# Mutating a minibinder against ATP synthase subunit delta

The target is ATP synthase subunit delta from Mycoplasma mobile.

Target sequence: MISQNNKGYALALFEIANEELKLEQYFQEVKKLNEIINENEDLVKLLSSKEIQLEKKLKILENIFTNHFTVNINNFLKLIITNNLFIYIKSILKIFLDIASKKLNISYGKIYSSKKLDEKIISNLEKFYSDKLSKKVEMLNLIDTTLIKGIRIEIENTIHENSIKNNIKELQKSILEKEQ

Starting binder sequence: MRRPDFEGFDSFEDFVRFLKREIRSMPQFPSRRYRMDRRELVRILRRLFGPNYRKVLAFFLRFAGLRRRR

In silico complex, binder last:
């Protein structure tokens, strides 16, 4: 039941974006929103709190997000807060990004590294996997301090790609050789 | 007013259609009506986060345009 509600919200935003012919714009904005949410857990606590009046939560949303996102994304967030569903915001955004990336033929991936990677390295990885998968690849660099040296790559694929693990290992070797 | 969840609708498609209508009909944010001064924000953050409120406040100043001068 909660999963179906989360899908409903994500699909509603996806259909709005698609009907406006702005799906790529919405994808990039939701990707940025998702990054903000994952980096700022206190924001989720604040906007999902029962101790704060709805009106005050909406004012906070306005002051933080209005200038960063399009009107319908702001309205989407307002609706989620109004219905006391902001605790599920991460799941809702993930579902949207999965749906939108499939429609846009974009593979969304994660690069885990012990230190933040240079933008040039991230771009090279995106180009390498884009060539391998014959589709646009966008990657998010995430820090994993348990890594001593090197990187771990996870690519969220809209296709059932069981051989991606082997390609990832080959690229990891190439990147490590270049960084040295 | 009905709480929008899937179980309150005859189909998932009707639920999604309802949500799309709600998003599109939401009132716009006129900035002066939704403005919150810094003192009010600090009071809210102190109540919710206690001594850790300053970390959260620093985040809001970064994104809300309430930046400190260098």
């Amino acid at each position: 039941m909660i999963s179906q509600n989360n899908k409903g919200y994500a699909l509603a935003l996806f259909e709005i974006a698609n009907e406006e012919l702005k799906l790529e714009q919405y994808f990039q904005e939701v990707k940025k929103l998702n990054e903000i949410i994952n980096e700022n857990e206190d924001l989720v606590k604040l906007l999902s709190s029962k101790e704060i009046q709805l009106e005050k939560k909406l004012k906070i949303l306005e002051n933080i997000f209005t200038n960063h996102f399009t009107v319908n994304i702001n309205n989407f967030l307002k609706l989620i807060i109004t219905n006391n569903l902001f605790i599920y915001i991460k799941s809702i955004l993930k579902i949207f990004l999965d749906i939108a990336s499939k429609k846009l033929n974009i593979s969304y991936g994660k690069i885990y590294s012990s230190k933040k990677l240079d933008e040039k390295i991230i771009s090279n990885l995106e180009k390498f996997y884009s060539d391998k998968l014959s589709k646009k690849v966008e990657m998010l660099n995430l820090i994993d301090t348990t890594l001593i040296k090197g990187i771990r790559i996870e690519i969220e694929n809209t296709i059932h790609e069981n051989s991606i693990k082997n390609n990832i290992k080959e690229l990891q070797k190439s990147i490590l050789e270049k960084e040295q | 007013m009905r709480r929008p969840d899937f179980e309150g609708f005859d189909s998932f498609e009707d639920f999604v259609r309802f949500l799309k209508r709600e998003i599109r009909s939401m009132p716009q944010f006129p900035s002066r009506r939704y403005r919150m001064d810094r003192r009010e924000l600090v009071r809210i953050l102190r109540r919710l986060f206690g001594p850790n409120y300053r970390k959260v406040l620093a985040f809001f100043l970064r994104f809300a345009g309430l930046r400190r001068r260098r």

All structures and outcomes described here are computed predictions, and none comes from an experiment.

## The helices and the central loop

Mutant 1: what happens when the binder gains I23F in helix 1 and I44M in helix 2?

Result: The pair is predicted to be strongly deleterious, so the starting design remains the reference, the best design so far. Binder Ile23 sat against target Ile16, Asn72 and Phe76, and binder Ile44 against target Ile52, Lys56 and Ile60. These sites may suit compact, branched side chains, but the mutant cannot be placed reliably on the target, and neither mutation can be singled out.

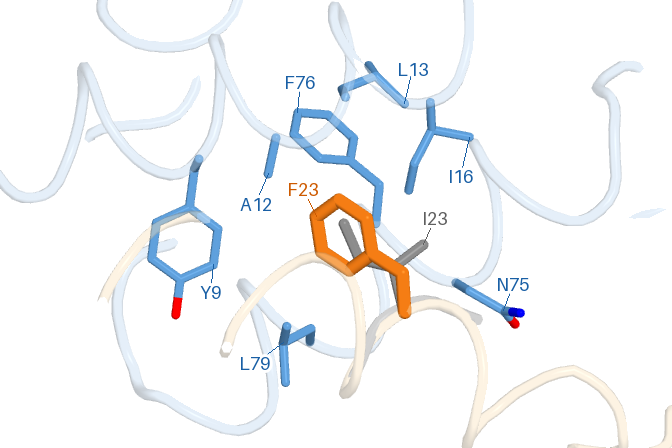
I23F near target Ile16, Asn75 and Phe76, with the old side chain gray, the new one orange and target residues blue. Throughout, dashed lines are the polar contacts of just the one model drawn; the text counts only contacts that most of the models share.

Mutant 2: how does the binder fare with Y34F in its central loop and F60L in helix 3?

Result: The calculation finds little difference, and the reference stays. Binder Tyr34 lay along target Leu58, Lys59 and Glu62, whereas Phe34 only grazes Glu62 and Asn63. The smaller binder Leu60 keeps target Ile64 but loses Leu43 and Leu46. The thinner contacts do not explain the level outcome.

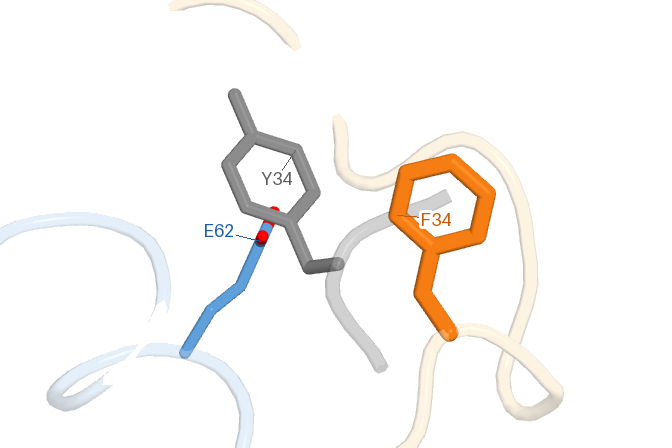
Y34F near target Glu62, with the old binder superimposed on the new pose.

Mutant 3: what do R24H in helix 1 and F29W in the central loop do together?

Result: They are predicted to be neutral and are not kept. Binder His24 still touches target Ile16 but lacks the arginine's salt bridge to Glu19. Binder Trp29 keeps target Glu62 and trades Lys78 for Glu55, Leu58 and Lys59. A loss and a gain may cancel, or both may matter little.

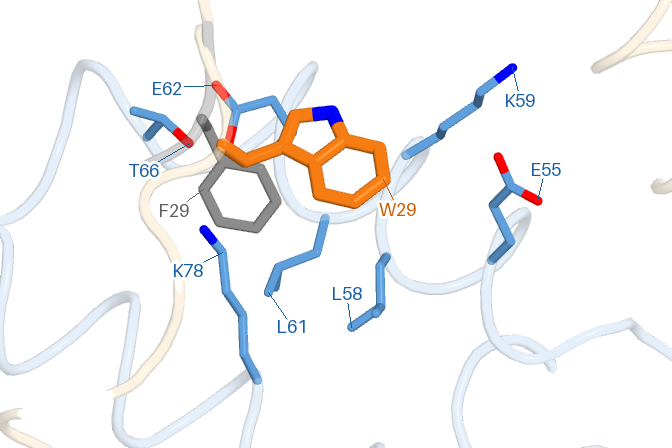
F29W among target Glu55, Leu58, Lys59, Glu62 and Lys78.

## The N-terminal loop and helix 3

Mutant 4: what follows from P4S in the N-terminal loop with F63M in helix 3?

Result: The modelled interaction gets stronger, and this mutant becomes the reference. Binder Ser4 stays against target Asn83 and adds a backbone hydrogen bond to Tyr9; serine has the amide hydrogen that proline lacks. Binder Met63 leaves target Ile36 and settles against Ile64, Phe65 and His68, keeping its backbone bond to His68. Its flexible, nonpolar chain may fit this patch better than a rigid ring, though either mutation could supply the gain.

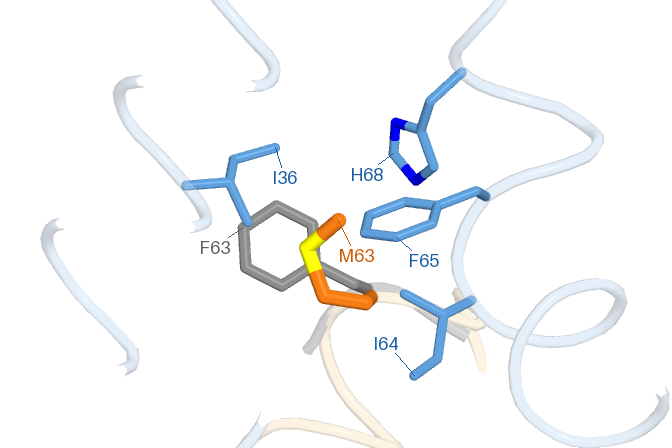
F63M beside target Ile36, Ile64, Phe65 and His68.

Mutant 5: how does L45R in helix 2 combine with F59M in helix 3?

Result: Computed binding goes down, and both are dropped. Binder Leu45 touched target Leu46, while Arg45 finds no lasting partner. Binder Phe59 covered target Ile36, Asn40 and Leu43, but Met59 reaches only Asn40. Lost hydrophobic contact at either site is a plausible cause.

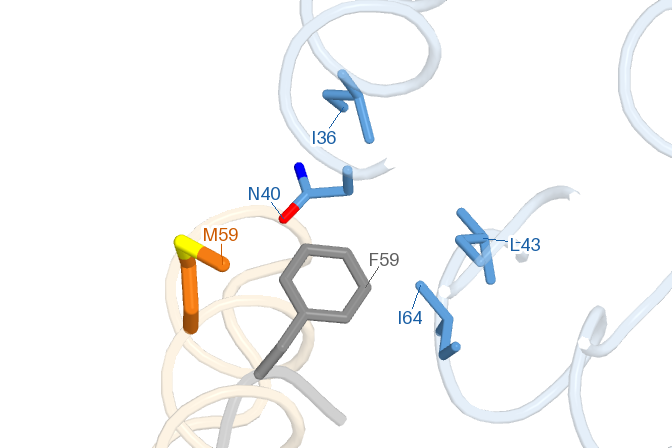
F59M near target Ile36, Asn40 and Leu43.

Mutant 6: what does D5N alone do in the N-terminal loop?

Result: The prediction hardly moves, so the binder keeps Asp5. The aspartate only brushed target Asn5, whereas the new asparagine rests against it and forms a hydrogen bond. A bond at the edge of an interface may gain little over bonds to water.

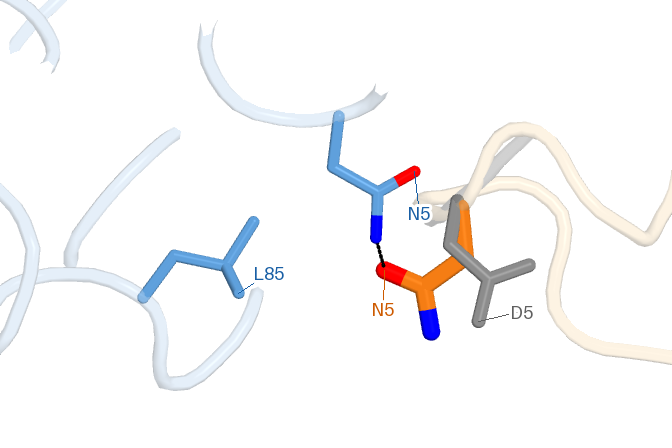
D5N near target Asn5 and Leu85.

Mutant 7: what is the effect of F60Y alone in helix 3?

Result: This mutation is predicted to be beneficial and joins the reference. Like the phenylalanine, binder Tyr60 lies against target Ile60, Asn63 and Ile64, and it adds a hydrogen bond to Asn63. Tyrosine probably suits this site by offering a ring to the isoleucines and a hydroxyl to their polar neighbor.

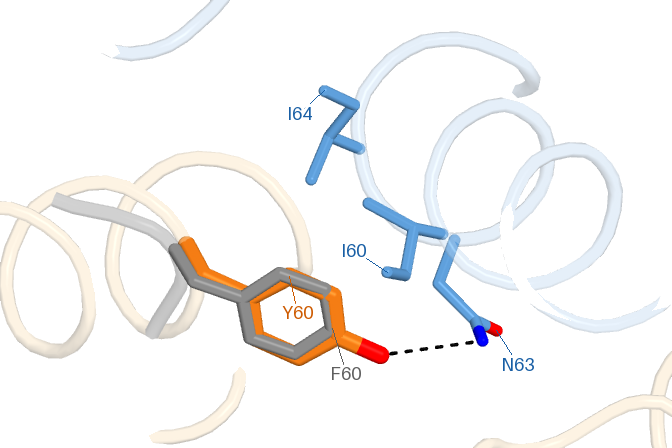
F60Y beside target Ile60, Asn63 and Ile64.

Mutant 8: where do F12I in helix 1 and M63K in helix 3 leave the design?

Result: It comes out far behind in the prediction, and the reference holds. Binder Phe12 rested on target Lys7 and Gly8, while Ile12 only skims Gln4, Gly8 and Leu11. Binder Lys63 touches target Ile36 and Ile64 but loses Phe65 and His68, including the backbone bond. A charge on this largely nonpolar patch could be costly, although the pair does not isolate it.

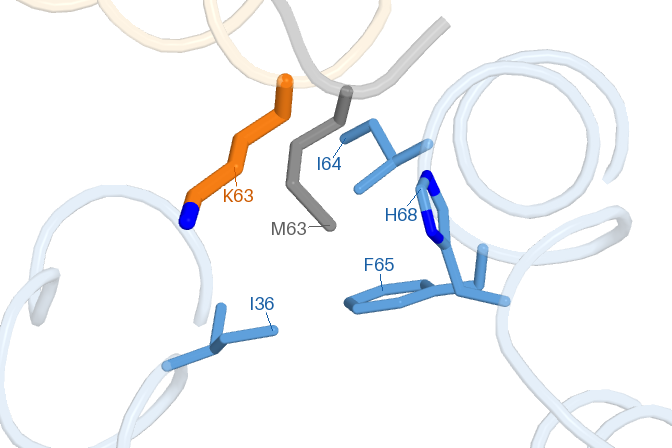
M63K among target Ile36, Ile64, Phe65 and His68.

## The central loop and its neighboring helices

Mutant 9: what comes of M26E in the central loop with L48F in helix 2?

Result: Computed binding goes up, and both mutations are carried forward. Binder Phe48 keeps the leucine's contacts with target Leu46, Ser49 and Ile52, and lies against Lys45 in place of a backbone bond to it. Binder Glu26 gives up the methionine's hold on target Asn75, Lys78 and Leu79. The loop makes other contacts instead: binder Ser25 and Pro27 meet target Asn75, and binder Pro30 meets target Glu55. The broader ring, the resettled loop or both may be responsible.

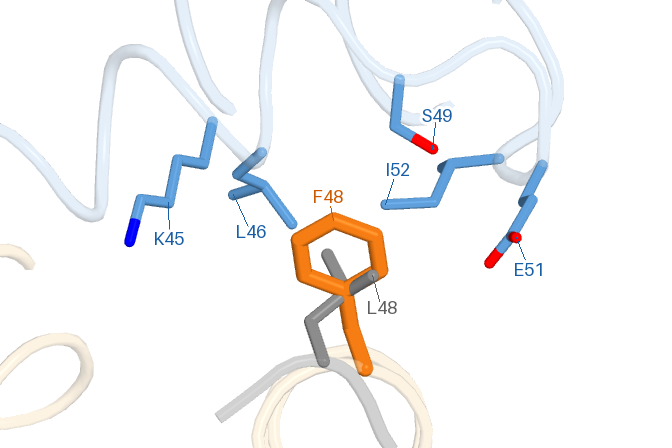
L48F against target Lys45, Leu46, Ser49 and Ile52.

Mutant 10: how does this reference respond to F12E in helix 1 with Y34F in the central loop?

Result: The modelled interaction gets much weaker, and neither is adopted. Binder Glu12 leaves target Gly8, touches Leu11 and forms a salt bridge with Lys7. In this reference, binder Tyr34 lies on target Glu55, Lys56 and Lys59, with a backbone bond to Lys59; Phe34 touches just Lys59 and Glu62. The newly gained contacts of binder Ser25, Pro27 and Pro30 also disappear, suggesting a disturbed loop.

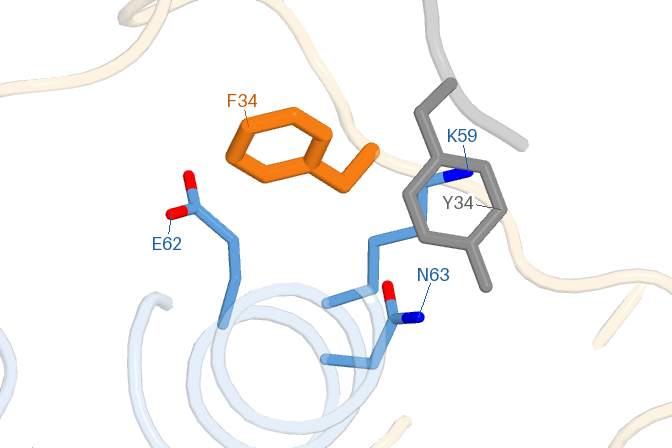
Y34F near target Lys59, Glu62 and Asn63, with the old binder overlaid on the new pose.

Mutant 11: what if F12E is paired instead with R68F, near the end of helix 3?

Result: This combination is predicted to be neutral, leaving the reference unchanged. Binder Glu12 again pairs with target Lys7, while binder position 68 has no stable target contact as either residue. The salt bridge may make up for the missing ring, which points toward Y34F as the problem in mutant 10.

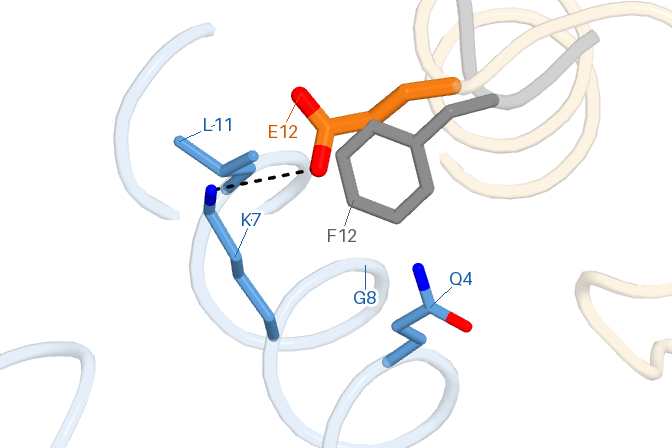
F12E near target Gln4, Lys7, Gly8 and Leu11.

Mutant 12: how does Y34F behave alongside A58P in helix 3?

Result: The pair is disfavored by the calculation and set aside. Binder Phe34 again loses target Glu55, Lys56 and the backbone bond to Lys59, and binder Pro27 and Pro30 lose contacts too. Binder position 58 has no steady partner before or after, though proline can strain a helix.

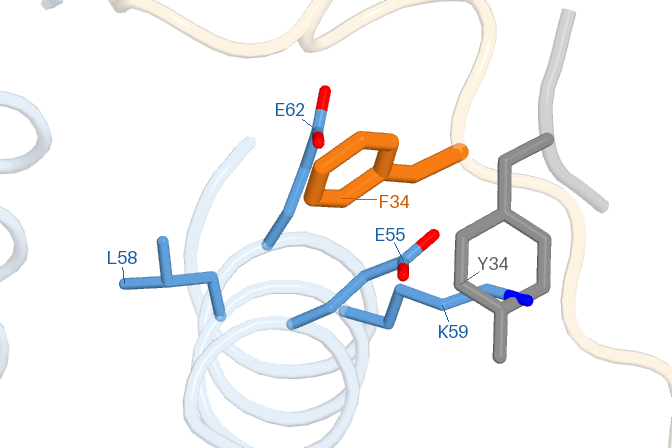
Y34F near target Glu55, Leu58, Lys59 and Glu62, with the old binder superimposed on the new pose.

## The loops and helix 2

Mutant 13: what happens with E7R in the N-terminal loop and N52R in the loop after helix 2?

Result: The mutant falls behind in the prediction and is not kept. Binder position 7 touches target Met1 either way. Binder Asn52 had no regular partner; Arg52 forms a salt bridge with target Asp42 but also approaches Lys45. Repulsion from that lysine may offset the bridge, and the central loop loses some contacts as well.

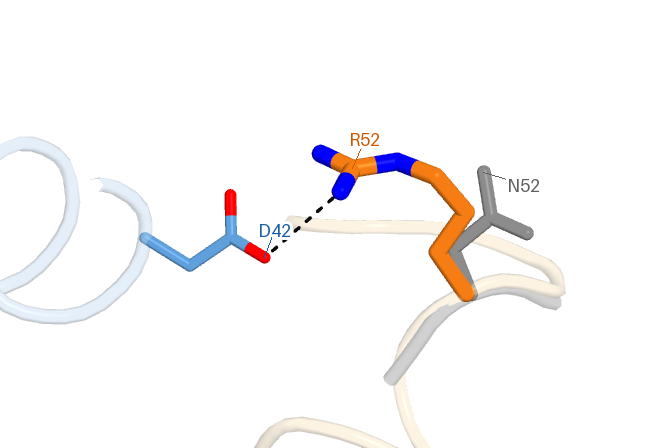
N52R near target Asp42.

Mutant 14: what does E7R do in the company of Y34F?

Result: Computed binding drops sharply, so the reference stands. Binder Arg7 still touches target Met1, while binder Phe34 retains only target Lys59, without the backbone bond. Binder Pro27 and Pro30 lose contacts once more, so the visible damage centers on the central loop.

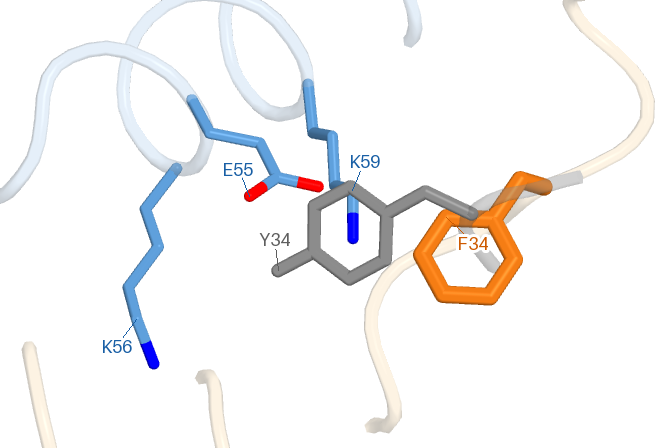
Y34F beside target Glu55, Lys56 and Lys59.

Mutant 15: what does Y34F do by itself?

Result: It is predicted to be strongly deleterious, and the binder keeps Tyr34. Phe34 shifts to target Lys59 and Glu62, and binder Ser25, Pro27 and Pro30 lose contacts with target Asn75 and Glu55. The lost bond at position 34 came from the backbone, so the hydroxyl presumably acts indirectly, favoring this loop arrangement beside charged residues. That would fit mutant 2, where Y34F with F60L was neutral while the loop sat differently.

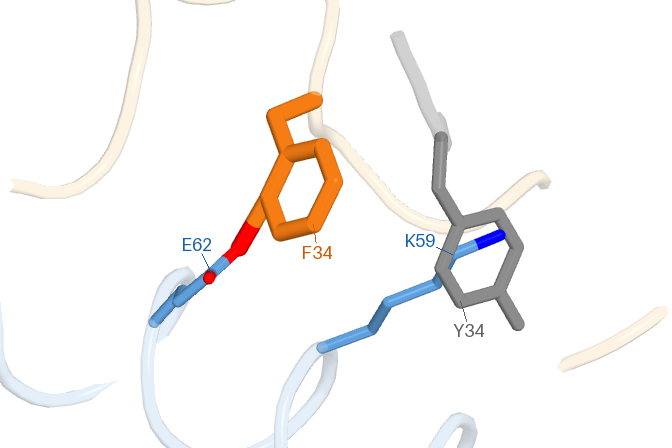
Y34F near target Lys59 and Glu62, with the old binder overlaid on the new pose.

Mutant 16: how do L45M and F49Q, both in helix 2, affect the design?

Result: The modelled interaction weakens, and both are discarded. Binder Met45, like Arg45 earlier, fails to hold target Leu46. Binder Gln49 hydrogen-bonds to the backbone of target Asp42 but loses the phenylalanine's contact with Leu46. The polar bond probably cannot repay uncovering that leucine, though the two mutations were not separated.

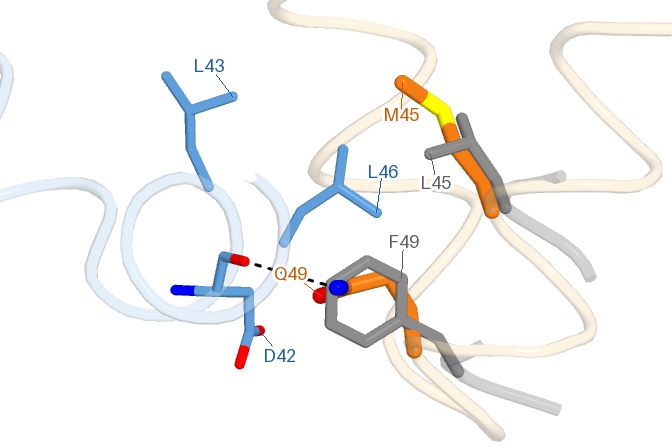
F49Q and L45M near target Asp42, Leu43 and Leu46.

## The whole interface

The best design is mutant 9, carrying P4S, M26E, L48F, F60Y and F63M. It comes out far ahead of the start in the prediction, with a confidently modelled interface.

Final binder sequence: MRRSDFEGFDSFEDFVRFLKREIRSEPQFPSRRYRMDRRELVRILRRFFGPNYRKVLAFYLRMAGLRRRR

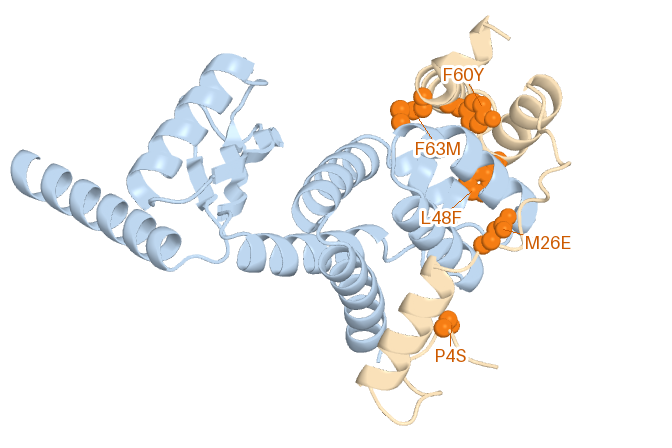
The whole final complex, with the target pale blue, the binder pale orange and the side chains that differ from the start as orange spheres.

The predictions favor nonpolar side chains across the binder's helices. In helix 1, Phe15, Val16, Leu19 and Ile23 cover the target surface around Gly8, Ala12 and Ile16, while binder Lys20 forms salt bridges with target Glu15 and Glu19. Of these, only Ile23 was varied. In helix 2, binder Ile44 meets target Ile52, and binder Leu45, Phe48 and Phe49 surround target Leu46. In helix 3, binder Phe59, Tyr60 and Met63 gather around target Ile64.

The firmest predicted preferences, each shown by a lone mutation, are for tyrosine over phenylalanine at binder position 60, beside target Asn63, and at position 34 once the loop lies on target Glu55, Lys56 and Lys59. Binder Ser4, Glu26, Phe48 and Met63 are favored only as members of pairs, and positions 5, 12, 24, 29 and 68 appear more tolerant.

On the evidence of paired mutations, the predictions argue against replacing binder Ile23 and Ile44 with longer side chains, uncovering target Leu46, or placing a positive charge at binder position 45, 52 or 63. They favor new polar contacts most clearly where the hydrophobic packing stays intact.